Designing a minibinder against a JAB-like toxin domain

The target was a JAB-like toxin 1 domain-containing protein from Chryseobacterium, possibly represented here by a single domain. The binder was a 93-residue miniprotein.

Target sequence: MILFLYNGKELNYFHFLAVNTNKEWNYSKLFKDGIFGDTTLYLITSQHRIGDVTTHGIPENYAKNGYTWLETGHSHPFGFLMKESGYFSTNWPSGFNSSGTIKPGDGDRKTFENNKAIMPEKAWIFLPTQQNPNIIYYNDKKFWFPNQNKENVHQ

Starting binder: MITPKFNGKDELLKEFIKLLNETGELEAVIVEDTPKRKIVEVKDKDGNIAAKVYVERGQIGYDVDDPIIIKTLDNLLLKIFLLAVQAEDKVYN

Predicted starting complex, target first:
């Protein structure tokens, strides 16, 4: 399990882990409004083994206990080490074919579907070995690339 | 943002092994060192293999079942990250 960071570098730490390890990492941002002040949680969790649920149920438990799950995403590592296990890292979420059609079985899509009541409207996948695109959004129905009209691609 | 990589450099792996050995509870020894990969065995106080750490293509992977050991290894990666960030920031802060 990973520690809470609280220094404004939480996404940078996730990127460091995703680039420098062959593991899936989850990033989750949660929020709770309170009478004596608001609480923001940044949770970073690791996949222990290929095929494990990368969150270990931790952000799910907070979301069930009064936190709003604002953001969640995970990394798809470079596939060399995953290939040795018989898995390939893909540039799309598991539970979809590359065409975007739904693929039956366990995976990112099914996990989103099972947690839909507490999930954000979308999740993302970070692709540490790519520059453009390096993010894919998904939910239980589809995946898509970021809209370039919403981003300054010249920077 | 520039994210530090292990690729082509051994310094972060050496720091990882150093910090692990400094715990006094675990011992890290490189048991395979080829151009394609490194394997590090992590032993507990009893001499049992508590984890294997793989380094390939500049990336670290763990083969470990014990959640306490996983947390220990993840915390060492956090420590290395914080040291790298501190070195980048110290000139102007």
């Amino acid at each position: 399990m990973i520690l809470f960071l609280y220094n404004g570098k939480e996404l940078n730490y996730f990127h460091f882990l995703a680039v420098n390890t062959n593991k899936e990492w989850n990033y989750s941002k949660l929020f709770k409004d309170g009478i004596f002040g608001d609480t923001t949680l940044y949770l970073i969790t690791s996949q222990h083994r290929i095929g494990d649920v990368t969150t270990h149920g931790i952000p799910e438990n907070y979301a069930k206990n009064g936190y709003t799950w604002l953001e969640t995403g995970h990394s798809h590592p470079f596939g060399f080490l995953m290939k040795e296990s018989g898995y390939f890292s893909t540039n799309w979420p598991s539970g979809f074919n590359s065409s975007g059609t739904i693929k039956p079985g366990d995976g990112d899509r099914k996990t989103f579907e099972n947690n839909k009541a507490i999930m954000p409207e979308k999740a993302w996948i970070f692709l540490p070995t790519q520059q453009n695109p390096n993010i894919i959004y998904y939910n239980d129905k589809k995946f898509w690339f970021p809209n370039q009209n919403k981003e300054n691609v010249h920077q | 943002m520039i994210t530090p990589k292990f690729n082509g450099k051994d310094e972060l792996l050496k720091e990882f092994i150093k910090l692990l050995n400094e715990t006094g509870e675990l011992e890290a020894v490189i048991v395979e060192d080829t151009p394609k990969r490194k394997i590090v065995e992590v032993k507990d106080k009893d001499g049992n293999i508590a984890a294997k750490v793989y380094v390939e293509r500049g990336q670290i992977g763990y083969d470990v079942d014990d959640p306490i050991i996983i947390k220990t290894l993840d915390n060492l990666l956090l420590k290395i990250f914080l040291l790298a960030v501190q070195a980048e920031d110290k000139v102007y802060n």

The site centered on a target helix bearing Tyr13, Phe16 and Leu17, and on the stretch from Asn20 to Lys23. The binder's second helix lay against the former, and its fourth strand hydrogen-bonded to the latter. All structures and effects on binding described here were computed, not measured. Each design was built from the current lead, initially the starting binder, and compared with it.

The first design carried E56Q+Q59Y+I60V+L77K. Binder Glu56 had touched target Phe80, Gln59 had hydrogen-bonded to the backbone of target Val19 and Thr21, Ile60 had paired its backbone with target Asn20 and Asn22, and Leu77 had rested on target Leu17. The combination was expected to reduce affinity greatly and was dropped. No reliable complex emerged; a charge placed against Leu17 was one possible cause among several.

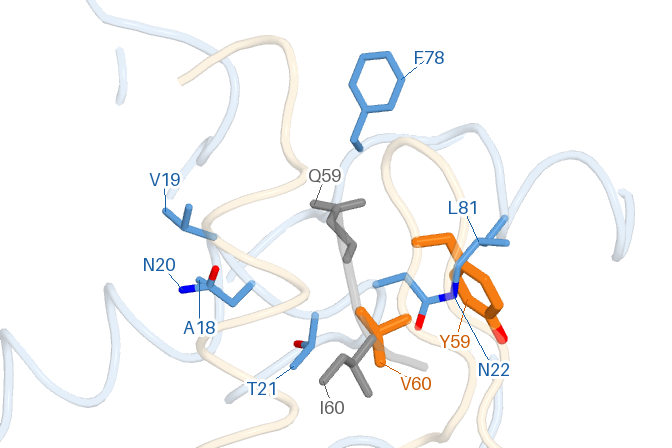
Q59Y and I60V overlaid on the earlier pose near target Ala18 to Asn22, with old side chains gray, new ones orange and target residues blue. These views use one predicted model apiece and draw its polar contacts as dashes; the text counts only contacts that most of the models share.

L82F altered a second-helix leucine that had no persistent contact with the target. Affinity was expected to stay about the same, and the leucine was retained. The new ring reached target Phe4, but this peripheral contact apparently added little.

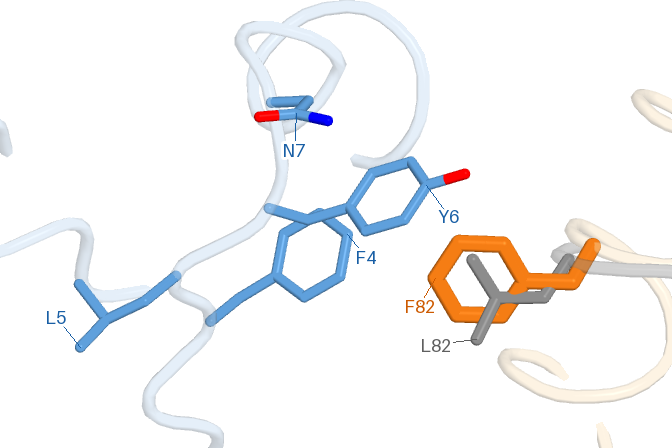
L82F beside target Phe4, Leu5, Tyr6 and Asn7.

I60L+Y62F changed the fourth strand, where Ile60 made its backbone bonds and Tyr62 lay against target Lys23. The pair was expected to enhance affinity and became the current lead. Leu60 kept the backbone pairing, while Phe62 only grazed target Lys23 and His48. Elsewhere, binder Tyr54 gained a hydrogen bond to target Asn22 and binder Leu77 reached target Trp25, although contacts with target Val19 and Lys9 were lost. The benefit may have come from better overall seating.

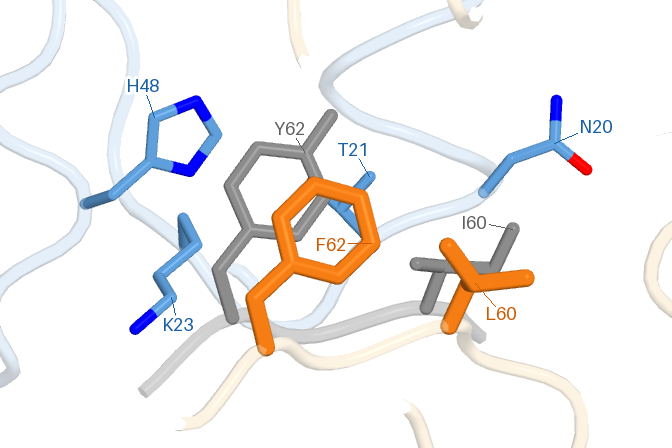
I60L and Y62F with target Asn20, Thr21, Lys23 and His48.

In the second helix, I80L replaced an isoleucine that just brushed target Phe16. This was expected to leave affinity essentially unchanged and was not adopted. Leu80 settled against Phe16, but the hydrogen bond from binder Tyr54 disappeared, perhaps offsetting the gain.

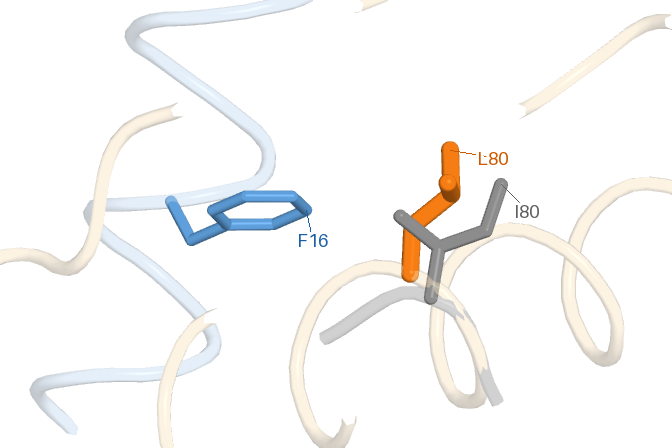
I80L next to target Phe16.

The same mutation returned in P4L+Q59K+L78Y+I80L. Binder Pro4 had skimmed target Phe16 and Asn20, Gln59 had lain along target Asn20 to Asn22, and Leu78 had contacted target Tyr13. Together the four were expected to enhance affinity, making this the current lead. In a shifted pose, Leu4 made a backbone hydrogen bond to target Asn20, Lys59 bonded to the backbone of target Ala18 and Val19, and Leu80 met Phe16. Tyr78 kept the Tyr13 contact, reached target Leu5 and hydrogen-bonded to target Asn7. Lysine suits the exposed carbonyls at a helix end, and tyrosine suits a hydrophobic patch with a polar rim, though neither was tested alone.

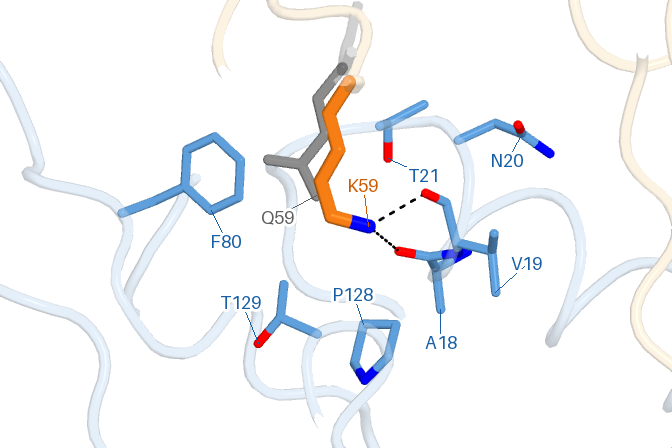
Q59K near target Ala18, Val19, Asn20 and Thr21.

R57K+D74S involved a loop arginine lying on target Phe80 and a second-helix aspartate that touched target Met1 and hydrogen-bonded to target His48. An expected reduction in affinity ruled the pair out. Lys57 found no lasting partner, and Ser74 traded those contacts for target Ile2 and Tyr13. Losing either the arginine's flat stacking surface or the bond to His48 could have been responsible.

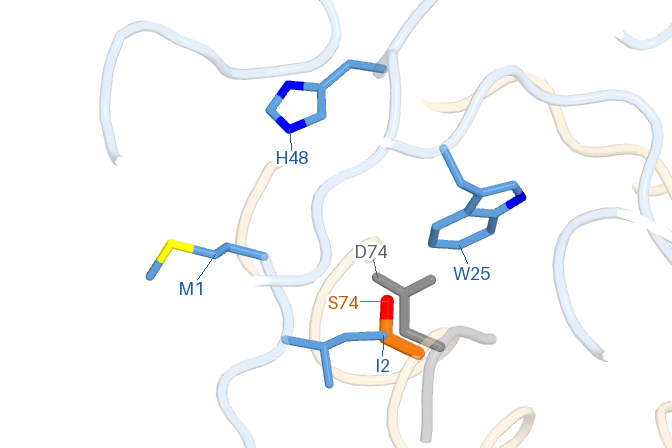
D74S among target Met1, Ile2, Trp25 and His48.

D74V+F81L changed that aspartate again, along with the binder phenylalanine nestled among target Lys9, Asn12, Tyr13 and Phe16. Affinity was expected to fall sharply, and the lead stood. The binder could not be placed with confidence. Valine cannot hydrogen-bond through its side chain, and leucine covers less surface than phenylalanine, but this design could not separate the two effects.

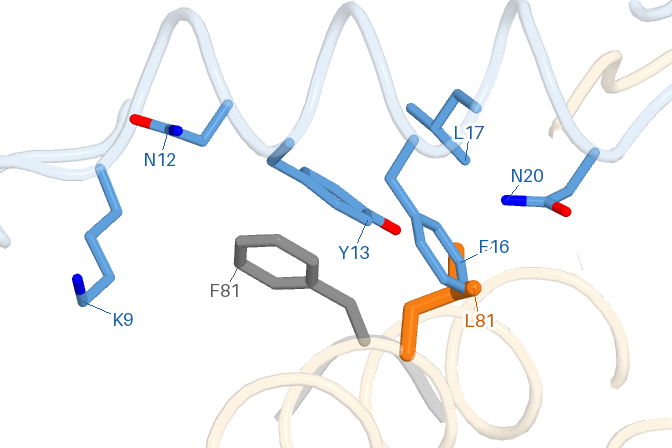
F81L superimposed on the earlier pose, with target Lys9, Asn12, Tyr13 and Phe16.

Next came L12K+E56I+L77Y+Y78R. Binder Leu12, in the first helix, had touched target Asn20, and Glu56 had grazed target Lys83. Leu77 had sat against target Leu17, Thr21 and Trp25, and Tyr78 against target Leu5, Asn7 and Tyr13. The set was expected to reduce affinity severely and was discarded. No dependable pose was found, plausibly because extra bulk at 77 and charge at 78 disrupted the hydrophobic center.

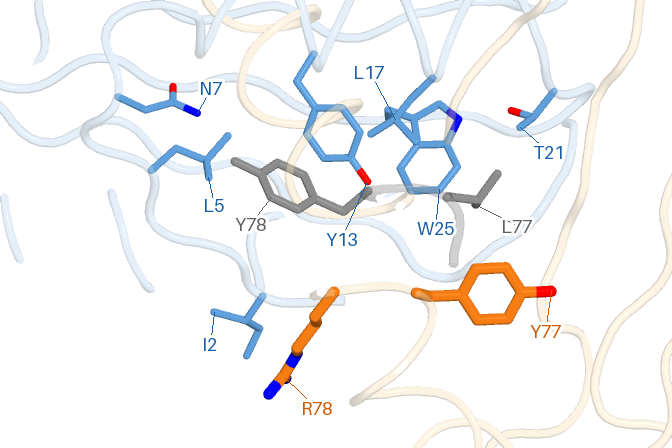
L77Y and Y78R on the earlier pose, near target Leu5, Asn7, Tyr13, Leu17 and Trp25.

L12S+Y78V put smaller residues at two of those positions, facing target Asn20 and the Tyr13 patch respectively. A large reduction in affinity was expected, so neither was kept. Ser12 lost touch with the target, Val78 held only Tyr13, and binder Leu80 came away from target Phe16. The shorter side chains probably could not span the interface.

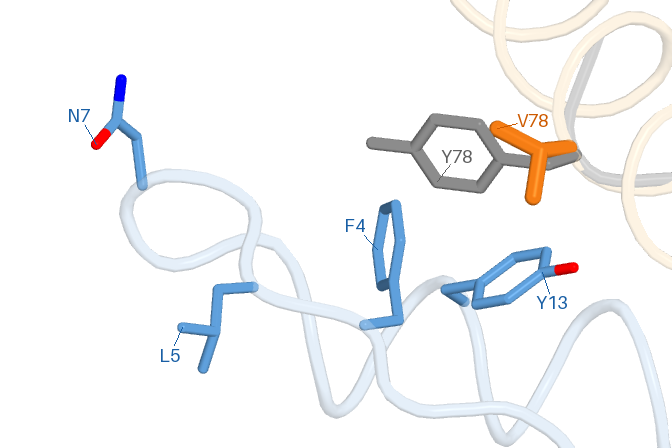
Y78V with target Phe4, Leu5, Asn7 and Tyr13.

D74V was then tried alone, replacing the aspartate bonded to target His48. It was expected to reduce affinity greatly and was rejected. Again no credible complex formed, so this mutation could have accounted for the D74V+F81L result without help from F81L. Along with the milder loss in the serine design, this suggested a need for a polar side chain here.

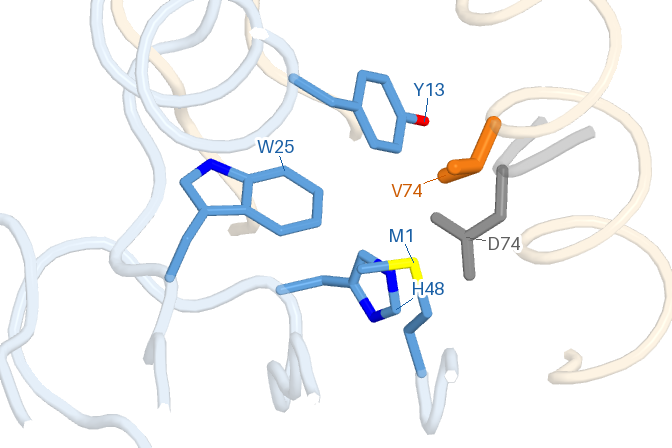
D74V placed on the earlier pose, beside target Met1, Tyr13, Trp25 and His48.

In R57Y+G61L+I70Y+V85E, the original residues had faced four different partners: Arg57 lay on target Phe80, Gly61 brushed target Asn22, Ile70 touched target His48, and Val85 met target Lys9. The design was set aside, with affinity expected to drop steeply. Its pose was too uncertain to interpret, although added bulk at 61 or 70 might have crowded the interface.

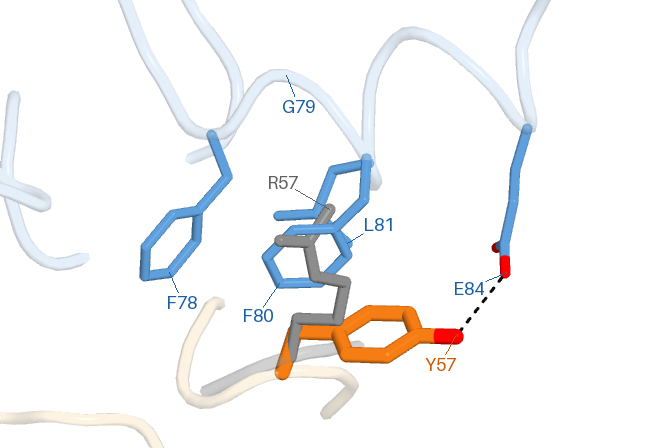
R57Y near target Phe78, Phe80, Leu81 and Glu84.

L60M+L80F replaced the strand leucine paired with target Asn20 and Asn22 and the helix leucine on target Phe16. These mutations were expected to reduce affinity substantially and were not carried forward. The binder adopted a different pose in which neither new residue held a steady contact. Both mutations preserved hydrophobicity, so shape probably mattered at one or both positions.

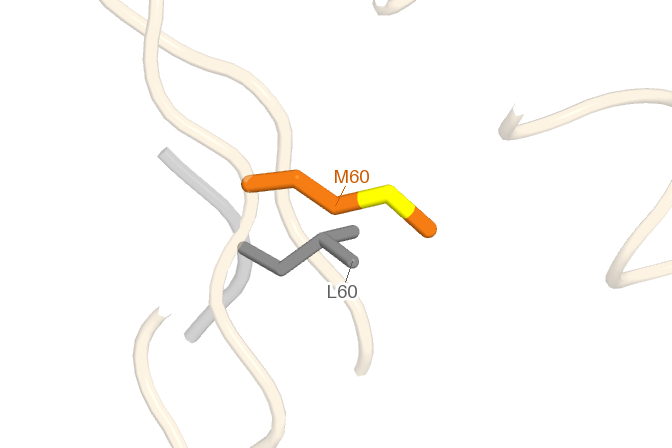
L60M, with the earlier binder laid onto the new pose and no target residue near enough to draw.

D63S+L77Q+L80Q+V85I combined a strand aspartate lacking stable contacts with the helix residues that touched target Leu17 and Trp25, Phe16, and Lys9, respectively. The expected reduction in affinity was large, and the lead was unchanged. No trustworthy pose resulted. Polar glutamines were probably poor substitutes for leucines on such hydrophobic surfaces.

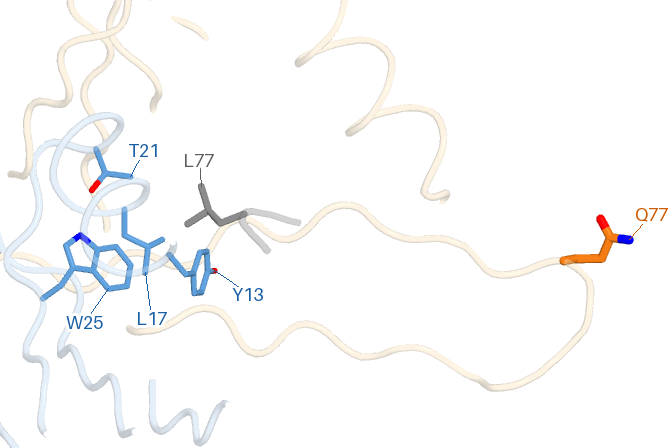
L77Q overlaid on the earlier pose, with target Tyr13, Leu17, Thr21 and Trp25.

Farther along the second helix, A84Q+V85E changed an alanine against target Phe16 and the valine against target Lys9. With affinity expected to rise, this became the current lead. Gln84 stayed on Phe16, and Glu85 formed a salt bridge with Lys9. Binder Lys59 also gained a bond to the backbone of target Pro77, while binder Leu4 lost its bond to target Asn20. Charge pairing was a likely contributor, and the result suggested that V85E had not been the problem in its earlier combination.

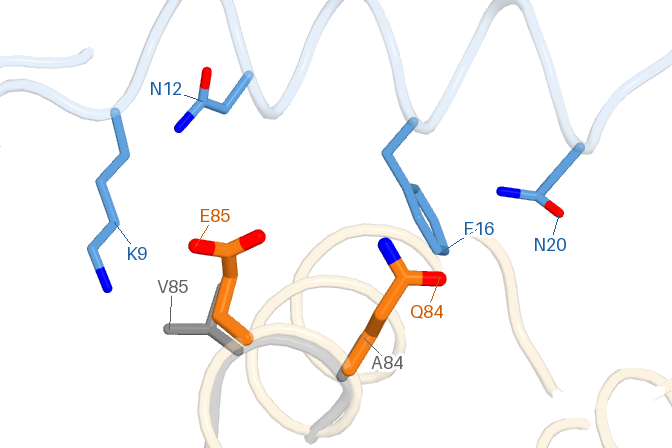
A84Q and V85E facing target Lys9, Asn12, Phe16 and Asn20.

E56D shortened a third-strand glutamate that now sat close to the like charge of target Glu84. The mutation was expected to enhance affinity and was taken into the current lead. Asp56 hydrogen-bonded to target Asn22 and touched target Phe78, while binder Lys59 gained contact with target Asn20. Removing one methylene apparently eased the repulsion and brought the carboxylate to a better partner.

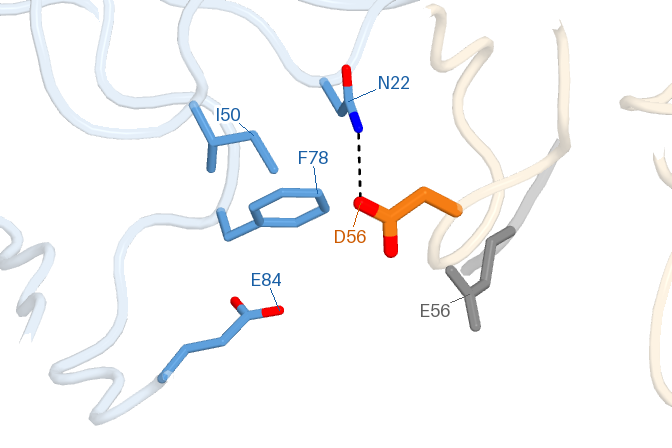
E56D among target Asn22, Ile50, Phe78 and Glu84.

F62V replaced the strand phenylalanine that by now lay against target Lys23 and His48 and made a backbone bond to Lys23. Affinity was expected to decline greatly, and the phenylalanine stayed. Val62 kept only the backbone bond. The pose shifted, pulling binder Asp56 from target Asn22 and binder Arg57 from target Phe78, which suggested that the ring braced this whole edge.

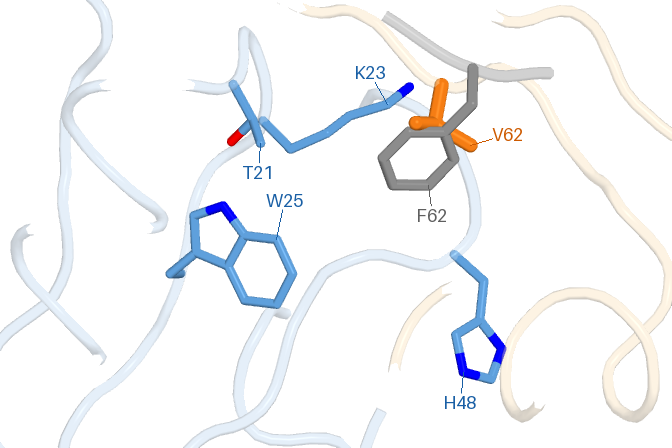
F62V with target Thr21, Lys23, Trp25 and His48.

R57V+K59R+L60F+F62L reworked the same edge. Binder Arg57 had rested on target Phe78, Lys59 had bonded to the backbone of target Ala18, Val19 and Pro77, Leu60 had supplied the strand pairing, and Phe62 had covered target Lys23 and His48. The design was expected to reduce affinity sharply and was dropped. As the pose moved, Val57 lost contact, Arg59 merely grazed target Leu81 and Thr129, Phe60 lost the pairing, and Leu62 kept only its backbone bond. The hydrogen-bond network seemed to depend on a close fit, though no single mutation could be blamed.

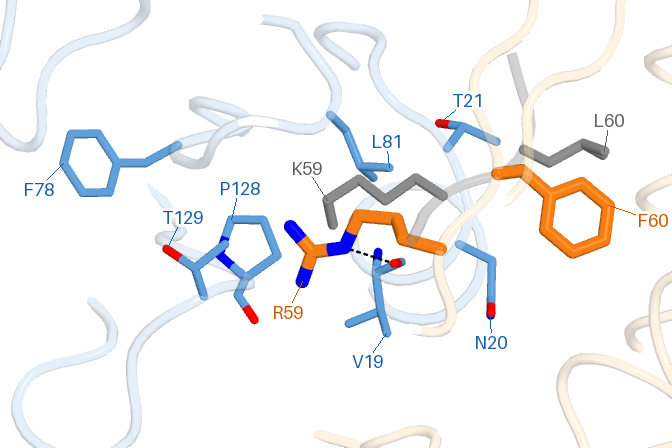
K59R and L60F near target Val19, Asn20, Thr21, Leu81 and Thr129.

The best design overall was the lead produced by E56D, carrying P4L+E56D+Q59K+I60L+Y62F+L78Y+I80L+A84Q+V85E. Its interface was modelled with confidence, and its expected affinity was far above that of the starting binder.

Final binder: MITLKFNGKDELLKEFIKLLNETGELEAVIVEDTPKRKIVEVKDKDGNIAAKVYVDRGKLGFDVDDPIIIKTLDNLLYKLFLLQEQAEDKVYN

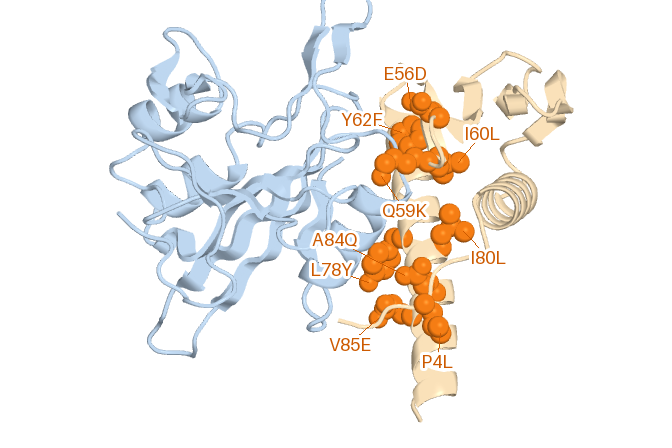
The final complex, with the target pale blue, the binder pale orange and side chains that differ from the start shown as orange spheres.

The predictions favored a binder that gripped this target with both a helix and a strand. On the helix, they favored leucines at 77 and 80 against target Leu17, Trp25 and Phe16, with Tyr78 and Phe81 around target Tyr13. Acidic residues flanked this core, Asp74 bonding to target His48 and Glu85 to target Lys9. Along the strand edge, they favored Lys59 against the target's backbone carbonyls, Leu60 maintaining the backbone pairing, an aromatic ring at 62, and a short acid at 56 reaching target Asn22.

The clearest things to avoid, each tested alone, were valine at 62 or 74 and the longer acid at 56 near target Glu84. Less certainly, because the mutations came in groups, the predictions also disfavored polar or charged residues at 77, loss of the ring at 78, and larger side chains at 60 and 80.